Swaps in a nanobody against a Legionella hydrogenase expression/formation protein

The target is the hydrogenase expression/formation protein from Legionella, possibly one domain of it.

Target sequence: MIELLILGIGSPFGDDRLGWEVVQGLQQKKTLQVYSAEQLQFMSCDRPGLNLLDLMQQAKTVFLIDAVRTGAKVGSLLYLENEEIKTINSIQTTHEFGLANTIEMGKTLHLLPKNLVLYGIEVNELKFQFEVTEPIRAAIHALIIRIERDISIYLRPS

Starting nanobody, numbered sequentially from its first residue: QVQLVESGGGLAKPGGSLRLSCVATGTIDGFHIGGWYRQAPGKDRELVAEINRHRDTVYADSVKGRFTISRDDAKNAVYLQMSDLKSEDTAVYYCNIDVYRGGILDLEEGVYWGQGTRVTVSS

Predicted complex (target, then binder):
């Protein structure tokens, strides 16, 4: 069982890429390359829906990275743990279930990891375009730095 | 507006103990990472200890086994128990807290520093 799984949720279009872009940035950090595969793994998923629950079974702790719409300013960073996650509205353009609904289903079925953290970036309405917008690009950079710090503290208990 | 209230600094003898406290006040839902840093005269500020919401901790090598960081989420507080103090521990100690409100993190305005509390260790 993996200690910590970093799981970026997204698609190839516009600001919905942000989960993948954050994971890609984290994978390039040399400070994180000192951990074994049993300690730290990275994954990017194309809108997994309910398959998310199966993916999360691989790890004791999962850091999810996804676009969110909560009414906050675009580019705002969101951090929610476990029960707190039920309070968000996920961006859903093509799926029947949002992220919050998927997590609630997992709780009912006892399929959630021991610790689940959501790192969200507030987005506007998702548009059919290729490039990430400037506010979201800045947020991706800031979130990479924050998650790198969080991983370093999490994986080095004293 | 968030304010950090630091206390517990002062003068100690070598081998003595002090307990630093840092309490965050204002409208917050909690904090993610709390920590203590220190700056001795003529030196750069250095990390002393950090603690996350799950009580995972990081310590500088120079303080391992002598200092203990802890947190009280009900009070939004971070503590540093300093034991077996040495003259090399003489510095201004700064609290750092990464607060959040409604789940929102602001890495520029959500990170707060205390004004510093002086610790002097002399015979």
């Amino acid at each position: 069982m993996i200690e910590l799984l970093i799981l970026g949720i997204g698609s190839p279009f516009g600001d919905d890429r942000l989960g993948w872009e954050v994971v890609q940035g984290l994978q390039q950090k040399k400070t994180l390359q000192v951990y074994s595969a049993e300690q730290l793994q990275f994954m990017s998923c194309d809108r997994p829906g309910l398959n998310l629950l199966d993916l999360m079974q691989q790890a004791k702790t999962v850091f999810l990275i996804d676009a969110v719409r909560t009414g906050a300013k675009v580019g705002s960073l969101l951090y929610l743990e476990n029960e707190e996650i039920k309070t968000i509205n996920s961006i859903q353009t093509t799926h029947e279930f949002g992220l919050a609904n998927t997590i609630e289903m997992g709780k009912t079925l006892h399929l959630l990891p021991k610790n689940l953290v959501l790192y969200g970036i507030e987005v506007n309405e998702l548009k059919f375009q290729f490039e990430v917008t400037e506010p979201i690009r800045a947020a991706i950079h800031a979130l990479i730095i924050r998650i790198e710090r969080d991983i370093s503290i999490y994986l080095r208990p004293s | 507006q968030v304010q950090l209230v630091e206390s517990g600094g002062g003068l100690a003898k070598p081998g003595g103990s002090l307990r630093l406290s840092c309490v965050a006040t204002g409208t917050i839902d909690g904090f993610h990472i709390g920590g203590w840093y220190r700056q001795a005269p003529g030196k750069d500020r250095e990390l002393v200890a950090e603690i996350n919401r799950h009580r995972d901790t990081v310590y500088a090598d120079s303080v391992k086994g002598r200092f203990t960081i802890s947190r009280d989420d009900a009070k939004n507080a971070v503590y540093l128990q300093m034991s077996d103090l040495k003259s090399e521990d003489t510095a201004v100690y700064y609290c750092n807290i990464d607060v959040y409100r409604g789940g929102i993190l602001d890495l520029e305005e959500g990170v707060y520093w205390g004004q510093g509390t002086r610790v002097t260790v002399s015979s």

Every structure here, and every verdict on binding, is a computed prediction from a modelled interface, not a measurement.

Trial 1. Q: Two swaps in CDR2 come together, H54Y/D56R. In the starting design, His54 hydrogen-bonds to target Glu81, and Asp56 lies against target Ile153 and Tyr154. What happens when an aromatic ring replaces the first and a long, positive side chain the second?

A: The pair is expected to reduce affinity by a large margin, so the best design so far remains the starting one. The model gives no trustworthy placement for either new side chain. Perhaps two larger residues crowd this stretch of CDR2, but the trial cannot say which swap does the harm.

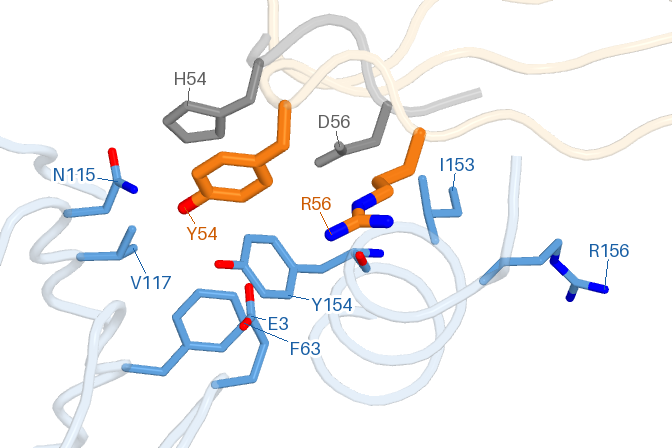
Close-up of H54Y/D56R near target Ile153 and Tyr154, with the old side chains in gray, the new ones in orange and the target's residues in blue. These views use one predicted model apiece and draw its polar contacts as dashes; the description keeps to bonds found in a majority of the models.

Trial 2. Q: Now H32Y/R53F, one swap in CDR1 and one in CDR2. His32 contacts target Tyr79, Arg146 and Asp150 and hydrogen-bonds to all three. Arg53 rests on target Tyr79 and Glu81 and forms salt bridges with Glu81 and Glu84. Can two aromatic residues take over?

A: A large loss is predicted: the double swap is expected to reduce affinity, and the best design so far is unchanged. Neither new ring settles into a pose the model trusts. Phenylalanine has no charge to offer the two glutamates, which may be part of the reason, though the effect of H32Y cannot be separated out.

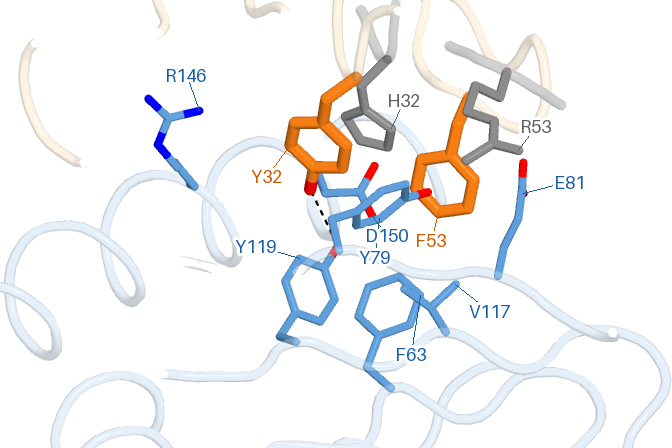
Close-up of H32Y/R53F, with target Tyr79, Glu81, Arg146 and Asp150 among the residues drawn.

Trial 3. Q: The swap is E50A, in CDR2. Glu50 makes a salt bridge with target Arg149 and also touches target Ile153. How much rests on this one side chain?

A: A great deal, according to the model. Alanine here is expected to reduce affinity strongly, and the best design so far stays as it was. No reliable contacts can be listed for Ala50. The likely reason is simple: alanine is small and uncharged, so it leaves Arg149 without its negative partner.

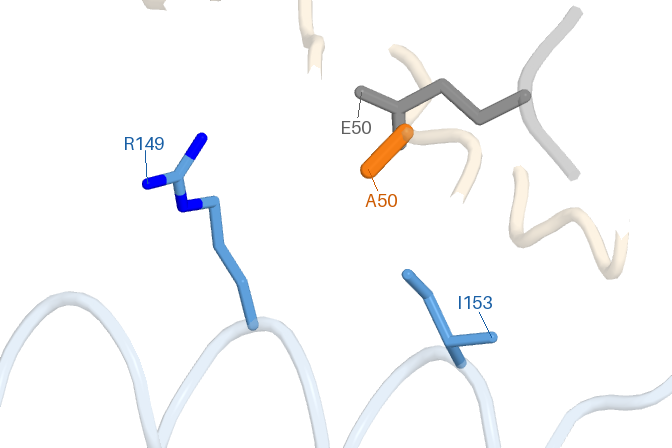
Close-up of E50A facing target Arg149 and Ile153.

Trial 4. Q: T57W/G102A pairs a swap in CDR2 with one in CDR3. Thr57 hydrogen-bonds to target Ser158, near the end of the target chain. Gly102 has no lasting contact with the target. Does a large ring at 57, with a small methyl group at 102, change the picture?

A: Hardly at all. Affinity is expected to stay about the same, and the best design so far is not replaced. Trp57 only grazes target Ile153 and Arg156, and Ala102 still finds no steady partner. The hydrogen bond to Ser158 is gone without a visible penalty, which suggests that it contributes little, unless the two swaps offset each other.

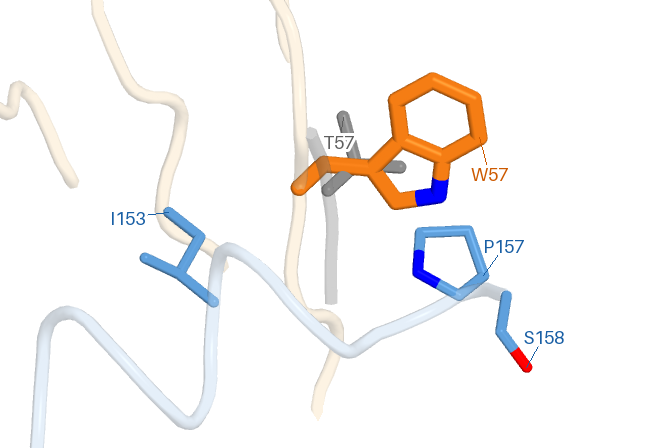
Close-up of T57W near target Ile153, Pro157 and Ser158.

Trial 5. Q: Next comes D56I/I104M. Asp56, in CDR2, touches target Ile153 and Tyr154; Ile104, in CDR3, sits against target Leu78. Both incoming residues are greasy, and so are some of their neighbors. Is that enough?

A: It is not, in the model's view. The pair is expected to reduce affinity by a wide margin, and the best design so far carries on unaltered. Neither Ile56 nor Met104 is placed with confidence. One possibility is that position 56 does not favor a greasy side chain, but the two swaps were made together and the blame cannot be divided.

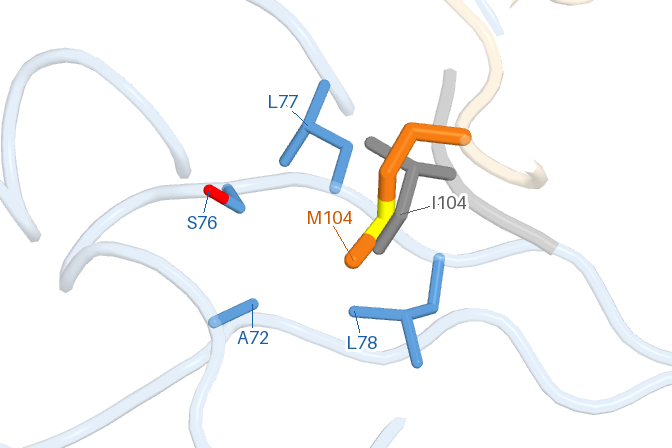
Close-up of I104M beside target Ser76, Leu77 and Leu78.

Trial 6. Q: L107V trims one CDR3 side chain slightly. Leu107 touches target Leu77, Ala142 and Arg146, bridging a strand and a helix of the target. What does the smaller residue cost?

A: Very little: affinity is expected to hold about level, and the best design so far is kept. Val107 still meets Leu77 but no longer Ala142 or Arg146, and His32 elsewhere loses its hydrogen bond to target Tyr79. Valine is shorter than leucine, which probably explains the narrower reach; it is still greasy enough to suit Leu77.

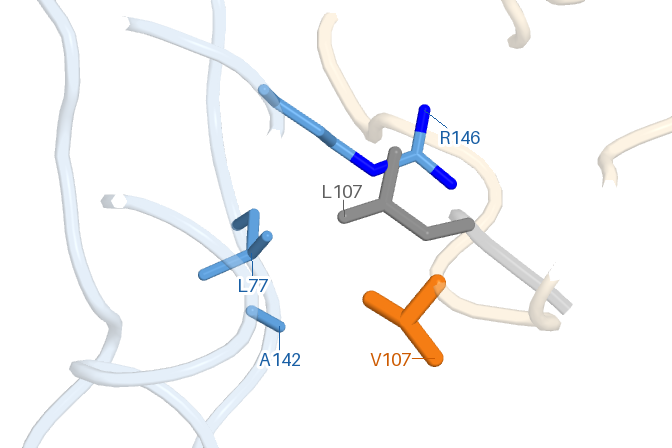
Close-up of L107V with target Leu77, Ala142 and Arg146.

Trial 7. Q: R53Y stands alone this time. Arg53, in CDR2, lies on target Tyr79 and Glu81 and has salt bridges with Glu81 and Glu84. Tyrosine could still lie against another ring, so might it serve?

A: The model says no. This swap is expected to reduce affinity greatly, leaving the best design so far in place. Tyr53 has no dependable pose. Since tyrosine is normally uncharged, the lost attraction to two glutamates is a reasonable explanation, and it fits the earlier pair containing R53F.

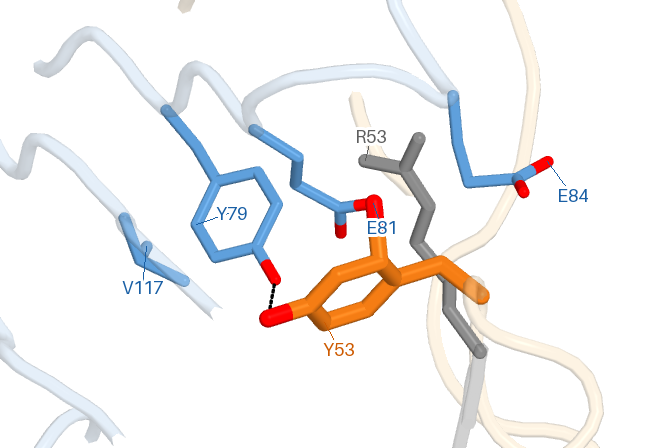
Close-up of R53Y near target Tyr79, Glu81 and Glu84.

Trial 8. Q: R53Y returns with a partner in CDR3, giving R53Y/L105R. Arg53 has the same glutamate and tyrosine contacts as before. Leu105 touches target Tyr79, while its backbone pairs with the backbone of target Leu77. Could a positive charge at 105 make up for the one removed at 53?

A: No rescue is predicted. The pair is expected to reduce affinity sharply, and the best design so far stands. Neither new residue has a pose worth reading. R53Y alone already brings a large predicted loss, so this trial says little about L105R except that it does not visibly repair the damage.

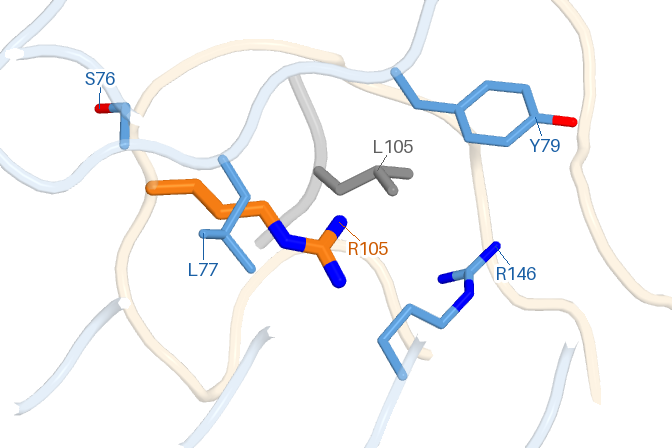
Close-up of L105R, laid onto the earlier design's pose, with target Leu77, Tyr79 and Arg146 among the residues drawn.

Trial 9. Q: R53K keeps a positive charge in CDR2. The arginine being replaced contacts target Tyr79 and Glu81 and bridges to Glu81 and Glu84. Is charge all that matters here?

A: Apparently not. Lysine is expected to reduce affinity, plainly but less severely than tyrosine did, and the best design so far holds its place. The model cannot settle Lys53 with confidence. Keeping the charge may soften the loss, while arginine's larger charged group may serve two glutamates and a tyrosine better.

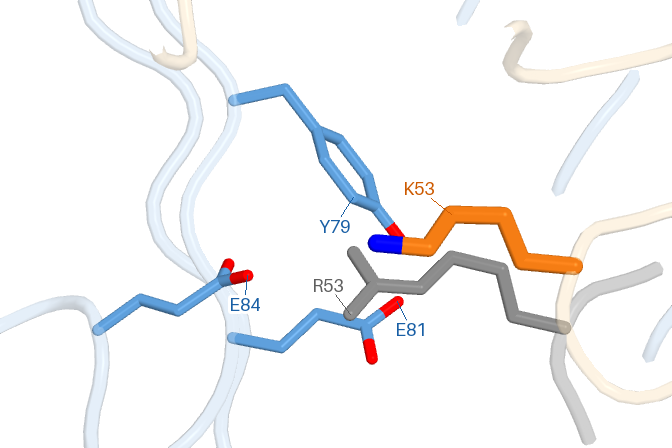
Close-up of R53K with target Tyr79, Glu81 and Glu84.

Trial 10. Q: H54R/D56R puts two arginines into CDR2. His54 hydrogen-bonds to target Glu81; Asp56 touches target Ile153 and Tyr154. With an acidic residue close to position 54, does the added positive charge help?

A: Affinity is expected to fall heavily, so the best design so far is still the starting one. Both arginines lack a trusted placement. D56R has now appeared in two pairs with the same large loss, which makes it a suspect, yet it has never been tried alone.

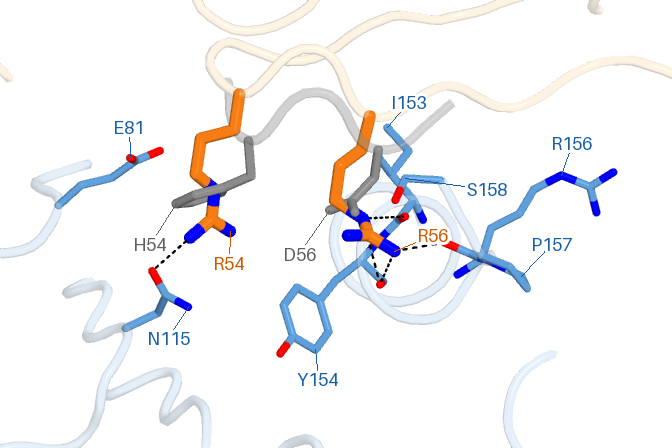
Close-up of H54R/D56R, with target Glu81, Ile153 and Tyr154 among the residues drawn.

Trial 11. Q: G102N gives a CDR3 glycine a polar side chain. Gly102 has no steady contact with the target. Can a residue that touches nothing matter?

A: It can. The swap is expected to enhance affinity, and the design with Asn102 becomes the best design so far. Oddly, Asn102 shows no steady target contact either, and His32 loses its contact with target Asp150. The contacts do not explain the gain; a steadier CDR3 loop is one possibility, since glycine is unusually flexible.

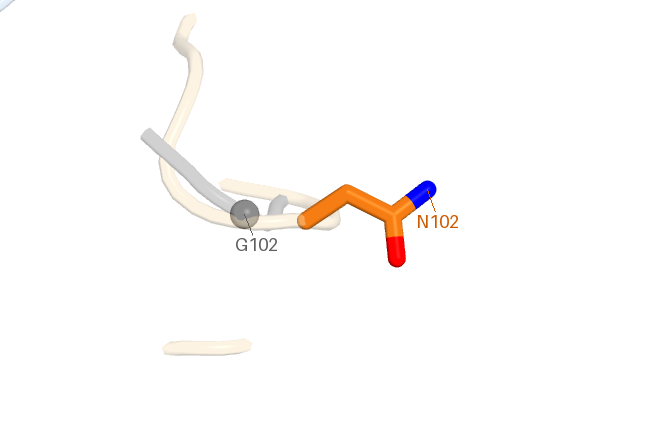
Close-up of G102N, with the old binder laid onto the new pose and no target residue close enough to be drawn.

Trial 12. Q: On the design carrying Asn102, the swap is D56L. Asp56, in CDR2, now touches only target Ile153. Leucine is greasy, like that neighbor. Do they suit each other?

A: Not as modelled: D56L is expected to reduce affinity by a large amount, and the best design so far keeps its aspartate. Leu56 has no dependable pose. This is the first clean test of position 56. Arginine, isoleucine and leucine are all bulkier than aspartate and all lack its negative charge, but the contacts do not show which difference counts.

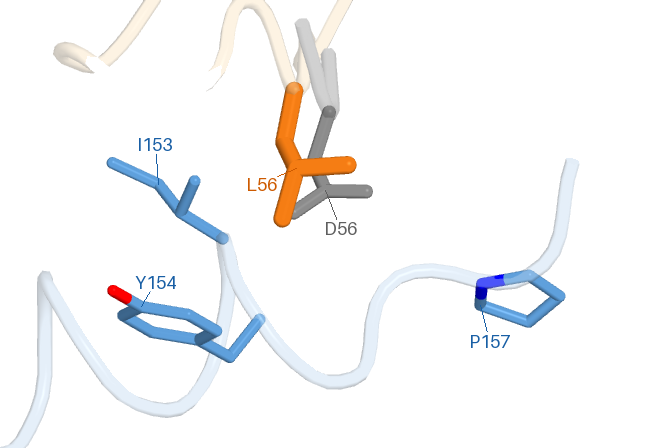
Close-up of D56L near target Ile153, Tyr154 and Pro157.

Trial 13. Q: T57E places a negative charge in CDR2. Thr57 has only a glancing contact with target Arg156, which is positively charged. Does glutamate find a partner there?

A: The model shows none. The swap is expected to reduce affinity strongly, and the best design so far does not change. Glu57 cannot be placed reliably. Simple charge matching would have favored it, so the contacts leave this result unexplained.

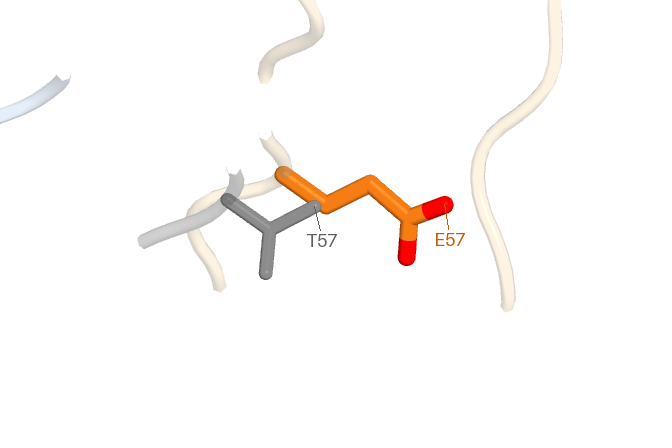
Close-up of T57E, with no target residue close enough to be drawn.

Trial 14. Q: L105T/L107V changes two CDR3 leucines at once. Leu105 touches target Tyr79; Leu107 touches target Leu77 and Arg146. What follows when one becomes small and polar and the other slightly shorter?

A: A large gain is predicted. The pair is expected to enhance affinity, and it joins G102N in the best design so far. The whole pose shifts: Thr105 now meets target Ser76, and Val107 reaches His141, Ala142 and Ile145. Binder Tyr100 gains target Leu77 and Tyr119, His32 regains Asp150, and Asp56 loses Ile153. Small polar threonine suits Ser76, and valine suits the greasy helix residues. L107V alone was neutral in the starting design, so L105T or the combination may matter more, but neither was isolated here.

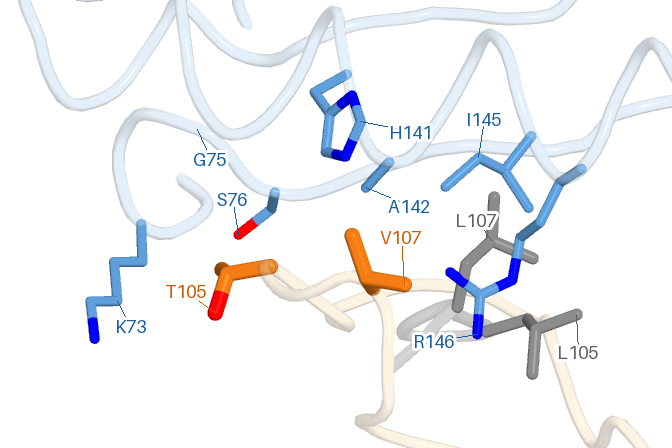
Close-up of L105T/L107V, with the old binder laid onto the new pose and target Ser76, His141, Ala142 and Ile145 among the residues drawn.

Trial 15. Q: G103Y fills a bare spot in CDR3. The backbone of Gly103 pairs with the backbone of target Leu77. Could a tyrosine keep that pairing and add contacts of its own?

A: The prediction is a large setback: the swap is expected to reduce affinity, and the best design so far remains in force. No contact of Tyr103 can be read with confidence. Glycine has no side chain, so a bulky ring probably disturbs the close approach of the two backbones.

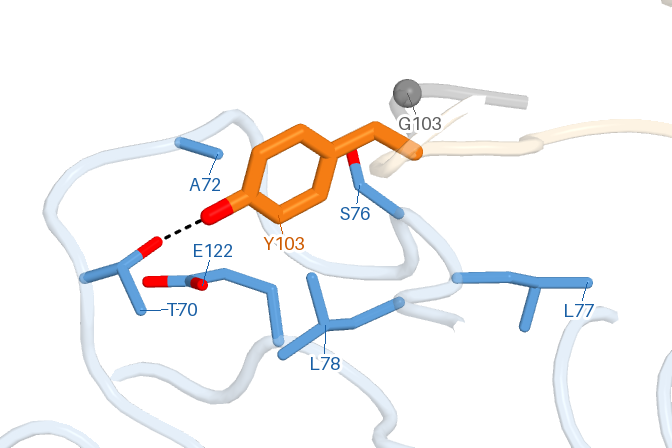
Close-up of G103Y near target Ser76, Leu77 and Leu78.

The overall best is the design from trial 14, which carries G102N/L105T/L107V and is expected to bind far better than the start.

Final nanobody sequence: QVQLVESGGGLAKPGGSLRLSCVATGTIDGFHIGGWYRQAPGKDRELVAEINRHRDTVYADSVKGRFTISRDDAKNAVYLQMSDLKSEDTAVYYCNIDVYRNGITDVEEGVYWGQGTRVTVSS

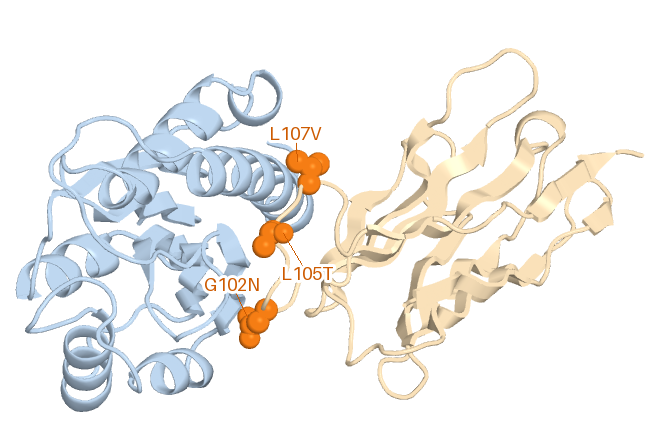
The whole final complex, with the target in pale blue, the binder in pale orange and the side chains that differ from the start as orange spheres.

What does this target want from a binder? The predictions, held with moderate confidence, favor three things.

First, they favor charges that match. Glu50 pairs with target Arg149, and losing it alone is costly. Asp98 bridges to target Arg146, though no trial tests it. Arginine is preferred at 53: lysine is worse and tyrosine much worse, even though the final model shows Arg53 touching only target Tyr79.

Second, they favor a CDR3 that lies close along the target strand around Leu77. Position 103 should stay glycine rather than tyrosine. Asparagine suits 102, where the final model has it touching target Leu78 and hydrogen-bonding to the backbone of Tyr79. Threonine at 105 and valine at 107 work well together, facing Ser76 and the helix residues His141, Ala142 and Ile145. Tyr100 adds an aromatic surface over Leu77, Tyr79 and Tyr119.

Third, they favor restraint in CDR2. Aspartate is best left at 56, since leucine alone brings a large loss. Glutamate is to be avoided at 57, while tryptophan there appears tolerable. His32 and His54 keep polar contacts in the final model, but their replacements were only tried alongside other swaps, so their own worth remains open.